# Nanobody edits against a Porphyromonas ribonuclease Z domain protein

The target was a ribonuclease Z domain protein from Porphyromonas.

Target sequence: MIERHIDRASCDFYQVPRSYYVALREGADFTTEEGQVIPNHRLTRQGRKARSYAYCSDTAYAPSLVPLIQGVDLLYHEATFSRERSERAKVTAHSTAEQAALIAQASGVGRLLIGHYSARYLDATPLLREAQEVFPETLASDEGMIIDL

Starting nanobody binder, numbered sequentially: QVKLEESGGGSVQTGGSLRLTCAASGRTISNFIMGWFRQAPGKEREFVSGISPSGRSTGYADSVKGRFTISRDNAKNTVDLQMNSLKPEDTAIYYCAAVDMRLVGLPYADLFYWGQGTQVTVSS

Backbone model:
């Protein structure tokens, strides 16, 4: 979700009355008295975007997710296995850390949080390193962790 | 295609007046919304004043209301900004801006024509 903010300079330049600003925030175009339609994108900005979050778990590598989560602030994605076990990940409908990072990279997300590690791993460090090779803004989830959006 | 040239800038003492002129060439501006923006060092460019194609509607930034007056002469293809009661805070490069209102429906095109700017310096 992207929050719209009034571009005051543009609205002043195009002489949009302030009474119309609520409609602009909701995505409306503005029509001048002469009948010319000024598209909303000329009158608003994506300001500080609304904080957004996507949660992707229990999924094999699924590039079809990319357009659905484009540009979110924080993506959580499972990373059950390392890439050396990609066939196991596929058979069990899970993802490798590399695959989670590929989804994050293609989706242009702000940060990737990985989790759902197989019990075979003593800690998340090798999975985190693997993901960071593809998408450096990767964090490994841990119990009690707090992420500020 | 449209070239905008500003003139009338210079140095003046607080309380003084200046008149800026934007002369357009290449095309007539009768279908253009016209305006002035300014940029002080280290600050973002900000809106100053704007005027509809017919001249019937004008707008001003709050900081200049009552002191600045925008006008246009479509026969001369010019837009003027009369600046009265100038303050040191008005010191900036002033840019003329123009948008052809027939084109505003185009998706995601940058429609703005800009002049090179003219310096206005107001000393205390």
């Amino acid at each position: 979700m992207i929050e719209r903010h009034i571009d005051r300079a543009s609205c002043d330049f195009y002489q949009v009355p302030r009474s119309y600003y609520v409609a602009l925030r909701e995505g409306a175009d503005f029509t001048t008295e002469e009948g010319q339609v000024i598209p909303n994108h000329r009158l608003t900005r994506q300001g500080r975007k609304a904080r957004s979050y996507a949660y992707c778990s229990d999924t094999a590598y699924a590039p079809s997710l990319v357009p659905l989560i484009q540009g979110v602030d924080l993506l959580y994605h499972e990373a059950t296995f390392s890439r050396e076990r990609s066939e196991r990940a596929k058979v069990t409908a899970h993802s490798t850390a590399e695959q989670a990072a590929l989804i994050a990279q293609a989706s242009g997300v702000g940060r990737l949080l990985i989790g759902h590690y197989s019990a075979r791993y003593l800690d998340a460090t090798p999975l985190l390193r693997e993901a960071q090779e593809v998408f450096p803004e990767t964090l490994a989830s841990d119990e009690g962790m707090i992420i500020d959006l | 295609q449209v070239k905008l040239e500003e003139s009338g800038g210079g140095s003046v003492q607080t309380g003084g007046s200046l008149r800026l002129t934007c002369a357009a060439s290449g095309r007539t501006i009768s279908n253009f919304i016209m305006g002035w923006f300014r940029q002080a060092p280290g600050k973002e460019r900000e809106f100053v004043s704007g005027i509809s194609p017919s001249g019937r509607s004008t707008g001003y930034a709050d900081s200049v209301k009552g002191r600045f007056t925008i006008s246009r002469d479509n026969a001369k293809n010019t837009v003027d900004l009369q600046m009265n009661s100038l303050k040191p805070e008005d010191t900036a490069i002033y840019y003329c801006a123009a948008v052809d209102m027939r084109l505003v429906g185009l998706p995601y095109a940058d429609l703005f024509y800009w002049g090179q700017g003219t310096q206005v310096t107001v000393s205390s």

All structures and binding outcomes were computed, and none was measured.

Round 1. The binder received arginine in place of Gly105, a CDR3 residue that grazed target Val37 and Pro39. After this edit, it showed a predicted gain in affinity over the starting design, and Arg105 was kept. The arginine only grazed the same residues, so the contacts did not explain the gain.

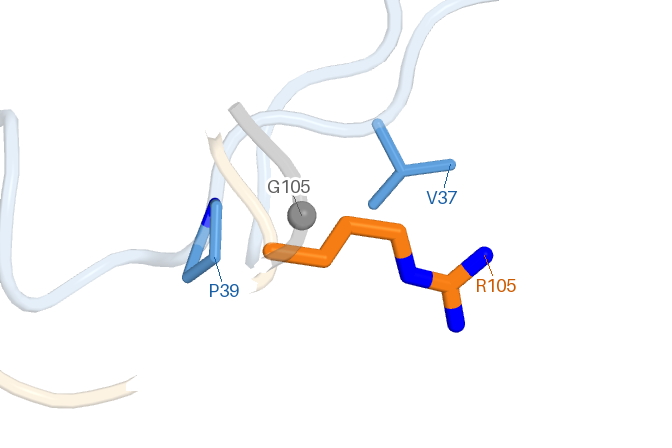
Arginine (orange) in place of binder Gly105 (gray), with target Val37 and Pro39 (blue). Each close-up shows one of several predicted models, with close polar atoms joined by dashes; the discussion ignores those that don't recur across predictions.

Round 2. Proline was put in place of binder Leu103 in CDR3, which lightly touched target Arg42. The complex was predicted to be far looser than with the best design so far, and Leu103 stayed. No reliable pose emerged. Proline restricts the backbone and may have distorted the loop.

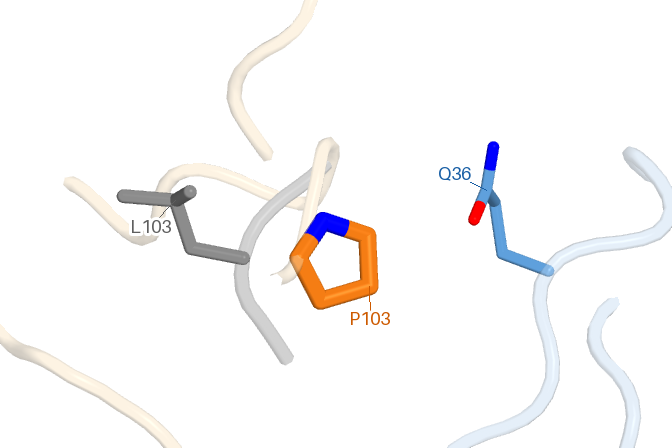
Proline in place of binder Leu103, laid onto the earlier pose, with target Gln36.

Round 3. Tryptophan was put in place of binder Val104 in CDR3, which rested against target Pro39 and made a backbone hydrogen bond to Arg42. The edit rendered the binder far less potent in predicted binding and was dropped. The variant could not be placed with confidence, perhaps because the indole ring was too bulky for this site.

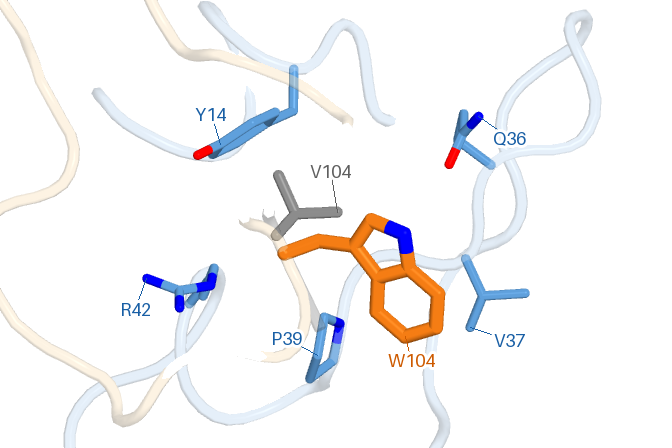
Tryptophan in place of binder Val104, laid onto the earlier pose, with target Tyr14, Gln36, Val37, Pro39 and Arg42.

Round 4. The edit was leucine in place of binder Met101 in CDR3, which lay against target Tyr14, Gln36 and Ile38. Engineered into the best design so far, it loosened predicted binding and was discarded. Leucine still met Tyr14 and Gln36 and added a backbone hydrogen bond to Gln36, but lost Ile38. Methionine's longer, flexible chain probably fitted this surface better.

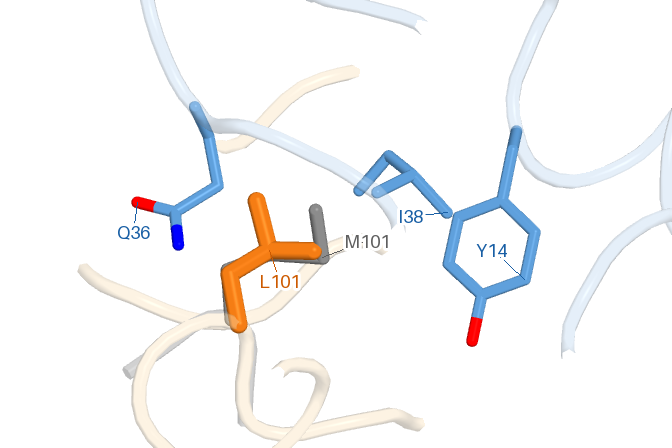
Leucine in place of binder Met101, overlaid in the new pose, with target Tyr14, Gln36 and Ile38.

Round 5. Methionine was put in place of binder Gly35 in CDR1, which just reached target Phe13. The binder then showed a large predicted loss in affinity, and Gly35 stayed. No dependable pose was found. A long side chain here may have filled the space that the target's ring needed.

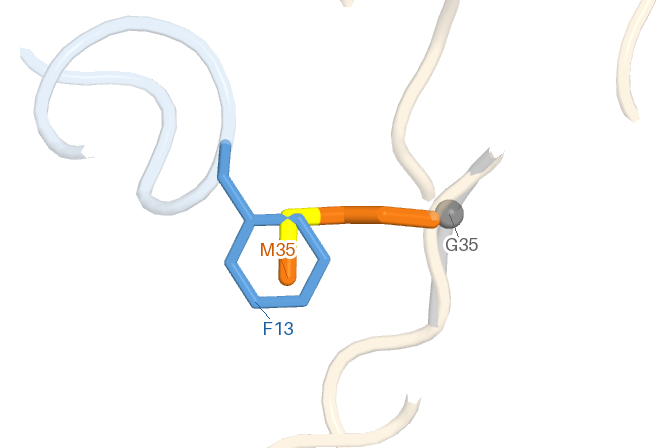
Methionine in place of binder Gly35, laid onto the earlier pose, with target Phe13.

Round 6. The binder received serine in place of Gly50, a CDR2 residue with a backbone hydrogen bond to target Gln15. The modelled complex was tighter than with the best design so far, and Ser50 was kept. Serine retained that bond, packed against target Phe13, and added hydrogen bonds to Gln15 and the Phe13 backbone. Its small hydroxyl group apparently reached polar partners without crowding the ring.

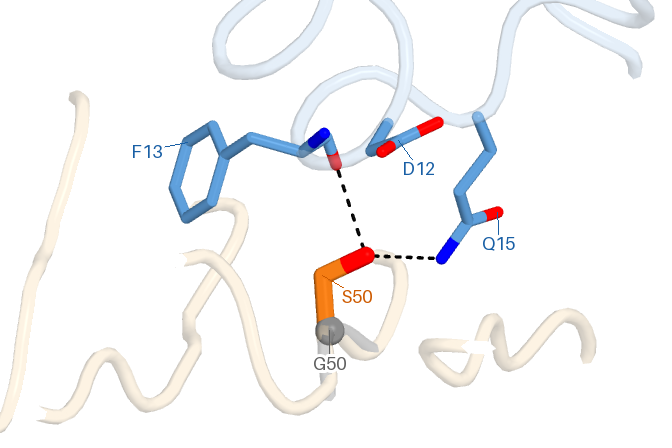
Serine in place of binder Gly50, overlaid in the new pose, with target Asp12, Phe13 and Gln15.

Round 7. The binder received tryptophan in place of Ile33 (CDR1), lysine in place of Ser54 and asparagine in place of Arg56 (both CDR2), and isoleucine in place of Val104. Ile33 had packed against target Phe13 and Tyr14. Ser54 had hydrogen-bonded to target Glu34, which Arg56 only brushed, and Val104 had contacted target Ile38 and Arg42. Together the edits rendered the binder more potent in predicted binding, and all were kept. Trp33 added packing against target Gln15 and Thr32 and a hydrogen bond to the Phe13 backbone, while Ile104 packed against target Tyr14, Ile38, Pro39 and Arg42. At target Glu34, Lys54 traded a side-chain hydrogen bond for packing, Asn56 formed hydrogen bonds, and binder Ser52 and Gly55 gained contact. Binder Pro53 also met target Gln36. Binder Asp62 lost its salt bridge to target Arg18, and binder Val99 and Met101 lost packing against target Tyr14 and Ile38, respectively. The gains presumably outweighed these losses, but no single edit could be credited.

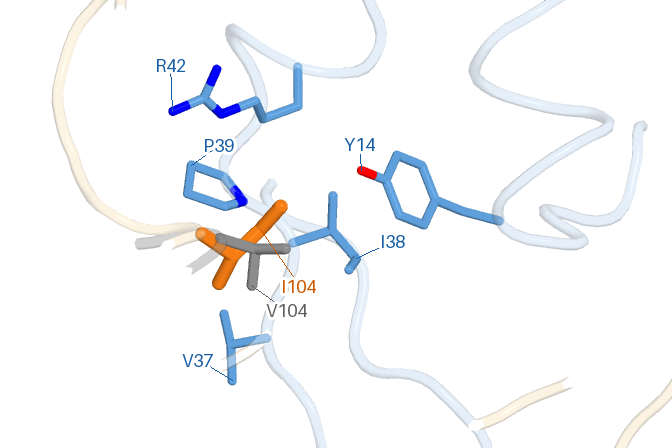
Isoleucine in place of binder Val104, with target Tyr14, Val37, Ile38, Pro39 and Arg42.

Round 8. Serine was put in place of binder Ile104, which nestled among target Tyr14, Ile38, Pro39 and Arg42. Introduced into the best design so far, it loosened predicted binding, and Ile104 stayed. Serine kept the backbone hydrogen bond to Arg42 and bonded to the target's Val37 backbone, but the packing disappeared. With round 3, this suggested a preference for a medium-sized hydrophobic residue.

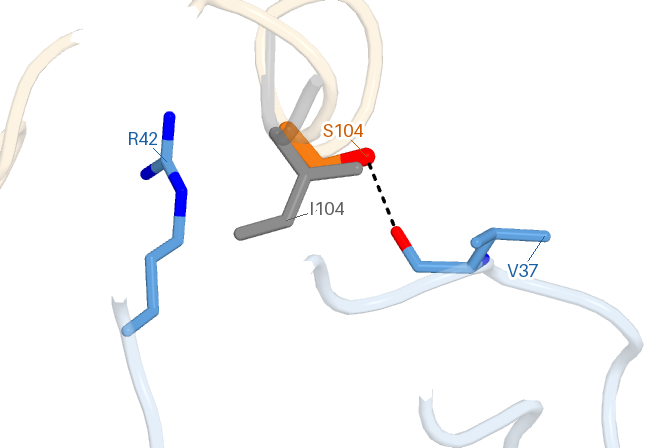
Serine in place of binder Ile104, overlaid in the new pose, with target Val37 and Arg42.

Round 9. The edit was threonine in place of binder Tyr108 in CDR3, which skimmed target His41. The binder showed about the same predicted affinity as the best design so far, and the edit was not adopted. Threonine made a backbone hydrogen bond to target Arg42. The aromatic ring seemed to contribute little.

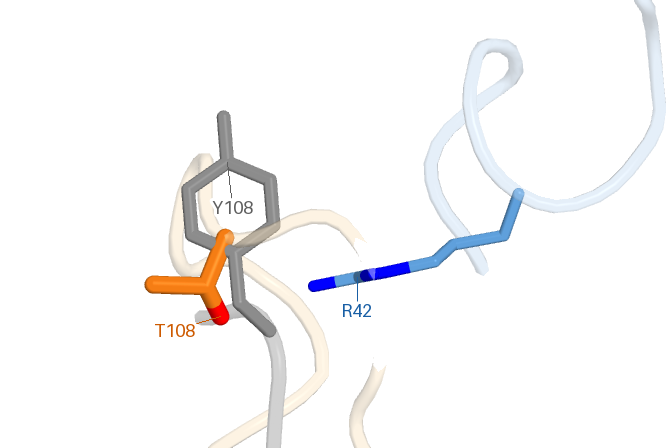
Threonine in place of binder Tyr108, with target Arg42.

Round 10. Tyrosine was put in place of binder Ser50, which packed against target Phe13 and hydrogen-bonded to its backbone and to Gln15. The complex was predicted to be far looser, and Ser50 stayed. No trustworthy pose was obtained. A site that accepted glycine and serine probably lacked room for a ring.

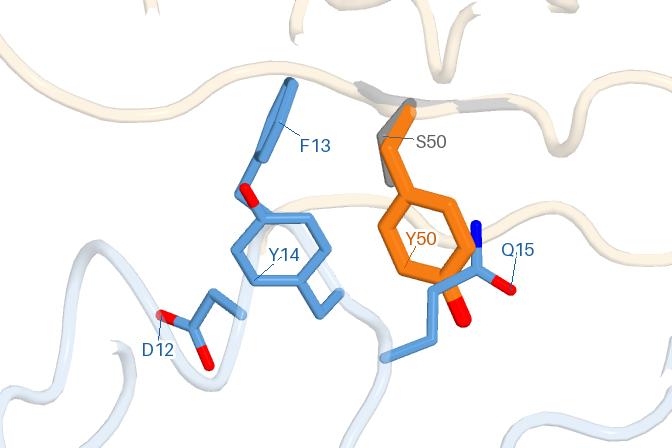
Tyrosine in place of binder Ser50, laid onto the earlier pose, with target Asp12, Phe13, Tyr14 and Gln15.

Round 11. The binder received alanine in place of Leu106, a CDR3 residue with a backbone hydrogen bond to target Arg42. This rendered it neither more nor less potent in predicted binding, and Leu106 stayed. Alanine made the same bond, suggesting that the main chain mattered more than the side chain.

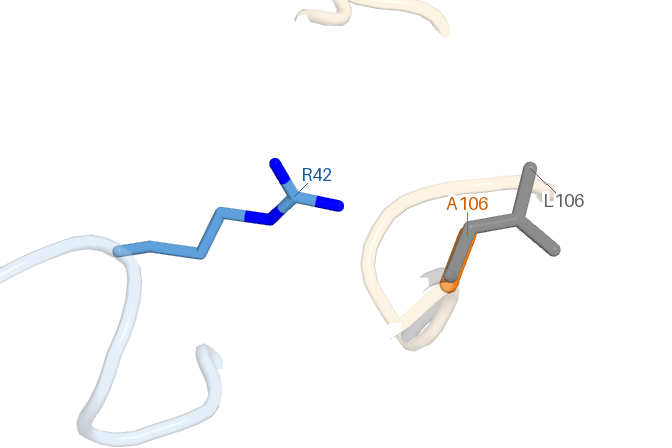
Alanine in place of binder Leu106, with target Arg42.

Round 12. Histidine was put in place of binder Ser52 in CDR2, which packed against and hydrogen-bonded to target Glu34. Built into the best design so far, it greatly loosened predicted binding and was dropped. Histidine touched Glu34 but bonded to target Gln36 instead. The pose shifted, and binder Pro53 and Lys54 lost their contacts with target Gln36 and Glu34, respectively. The ring may have pushed the loop away.

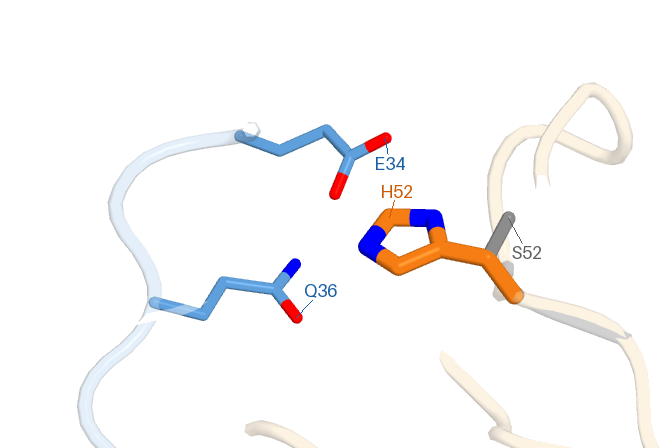
Histidine in place of binder Ser52, overlaid in the new pose, with target Glu34 and Gln36.

Round 13. The binder received methionine in place of Ser50, threonine in place of Ser52, and glycine in place of both Ser57 (CDR2) and Leu111 (CDR3). Ser50 had hydrogen-bonded to target Phe13 and Gln15, Ser52 to target Glu34, and Ser57 to Gln15, while Leu111 had leaned on target Arg42. A large predicted loss in affinity followed, and none of the edits was kept. Met50 packed without hydrogen bonds, Thr52 and Gly57 made no lasting contact, and Gly111 scarcely reached Arg42. The pose shifted, and binder Trp33 bonded to target Gln36 instead of Phe13. Lost hydrogen bonds plausibly contributed, although the edits' effects could not be separated.

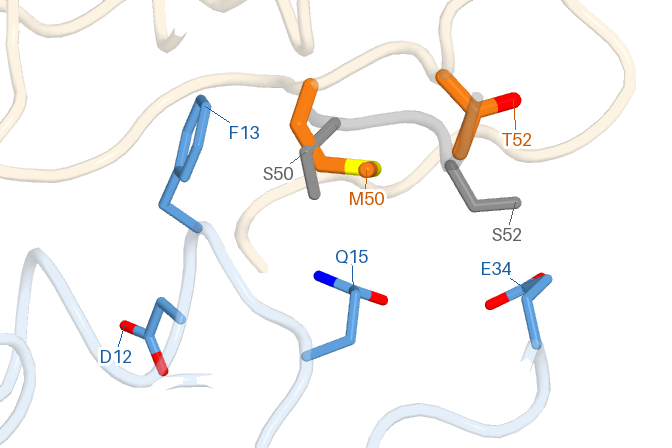
Methionine and threonine in place of binder Ser50 and Ser52, with target Asp12, Phe13, Gln15 and Glu34.

Round 14. The binder received leucine in place of both Gly35 and Ala109 (CDR3), threonine in place of Asn56, and isoleucine in place of Met101. Gly35 had grazed target Phe13, Ala109 and Asn56 had hydrogen-bonded to target Arg42 and Glu34, respectively, and Met101 had lain against target Tyr14 and Gln36. The complex was expected to be far looser, and all the edits were discarded. The pose was too uncertain to interpret. Crowding at position 35 would fit round 5, but any of the edits could have contributed.

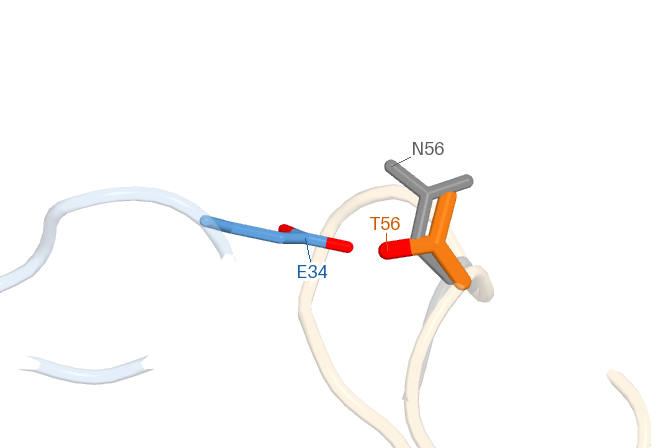
Threonine in place of binder Asn56, laid onto the earlier pose, with target Glu34.

Round 15. The binder received leucine in place of Trp33, asparagine in place of Ile51 (CDR2), and tyrosine in place of both Thr58 (CDR2) and Pro107 (CDR3). Trp33 had covered target Phe13, Tyr14, Gln15 and Thr32. Ile51 and Thr58 had brushed target Gln15, and Pro107 target His41. The edits rendered the binder far less potent in predicted binding and were dropped. Leu33 kept only the packing against Phe13 and Tyr14, Asn51 and Tyr58 remained marginal, and Tyr107 packed against His41. Binder Asp62 and Met101 regained target Arg18 and Ile38, while binder Pro53 lost target Gln36. Removing the indole may have been costly, but that edit was not tested alone.

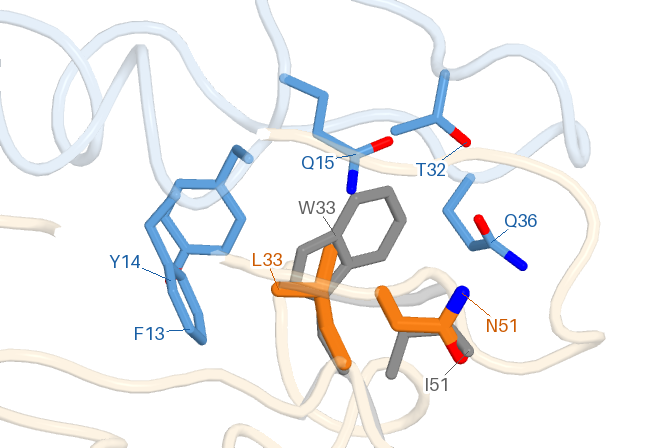
Leucine and asparagine in place of binder Trp33 and Ile51, with target Phe13, Tyr14, Gln15, Thr32 and Gln36.

Round 16. Serine was put in place of binder Gly55 in CDR2, which made a backbone hydrogen bond to target Glu34. Engineered into the best design so far, it loosened predicted binding, and Gly55 stayed. Serine added packing and a hydrogen bond at Glu34, but binder Asn56 lost its hydrogen bonds there and Ser52 its packing. The new side chain apparently competed with its neighbours.

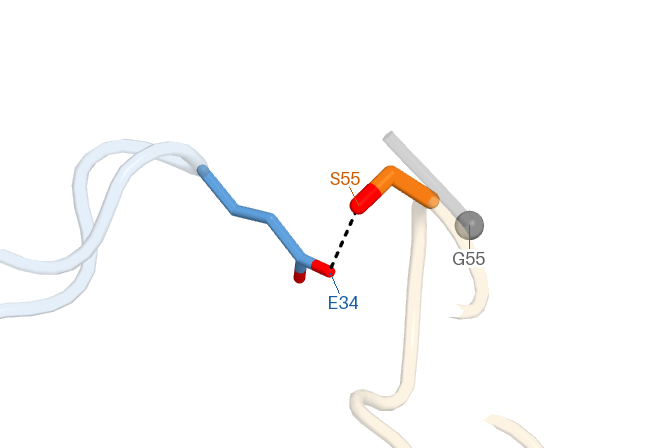
Serine in place of binder Gly55, with target Glu34.

The best design overall came from round 7 and carried Trp33, Ser50, Lys54, Asn56, Ile104 and Arg105. It was predicted to bind far better than the starting design, through a confidently modelled interface.

Final sequence: QVKLEESGGGSVQTGGSLRLTCAASGRTISNFWMGWFRQAPGKEREFVSSISPKGNSTGYADSVKGRFTISRDNAKNTVDLQMNSLKPEDTAIYYCAAVDMRLIRLPYADLFYWGQGTQVTVSS

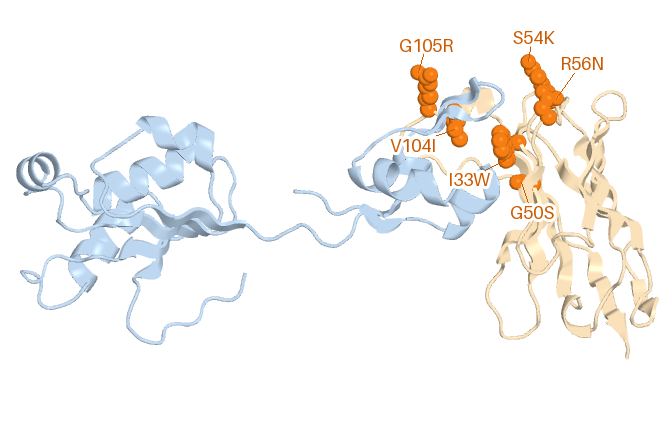
The final complex, with the target pale blue, the binder pale orange and the changed side chains as orange spheres.

The predictions favored a binder that surrounded target Phe13 with hydrophobic residues (Trp33, Phe37, Phe47, Val99 and Phe112), left room at Gly35, and hydrogen-bonded to target Gln15 through the small Ser50 and Ser57. At target Glu34 they favored a hydrogen-bonding CDR2 loop with serine at 52 and glycine at 55, accompanied by Lys54 and Asn56. In CDR3 they favored flexible methionine at 101, a medium-sized hydrophobic residue at 104, arginine at 105 and backbone hydrogen bonds to target Arg42, while positions 106 and 108 tolerated smaller side chains. They disfavored bulk at binder positions 35, 50 and 52, proline at 103, tryptophan or serine at 104, and new contacts made at a neighbour's expense.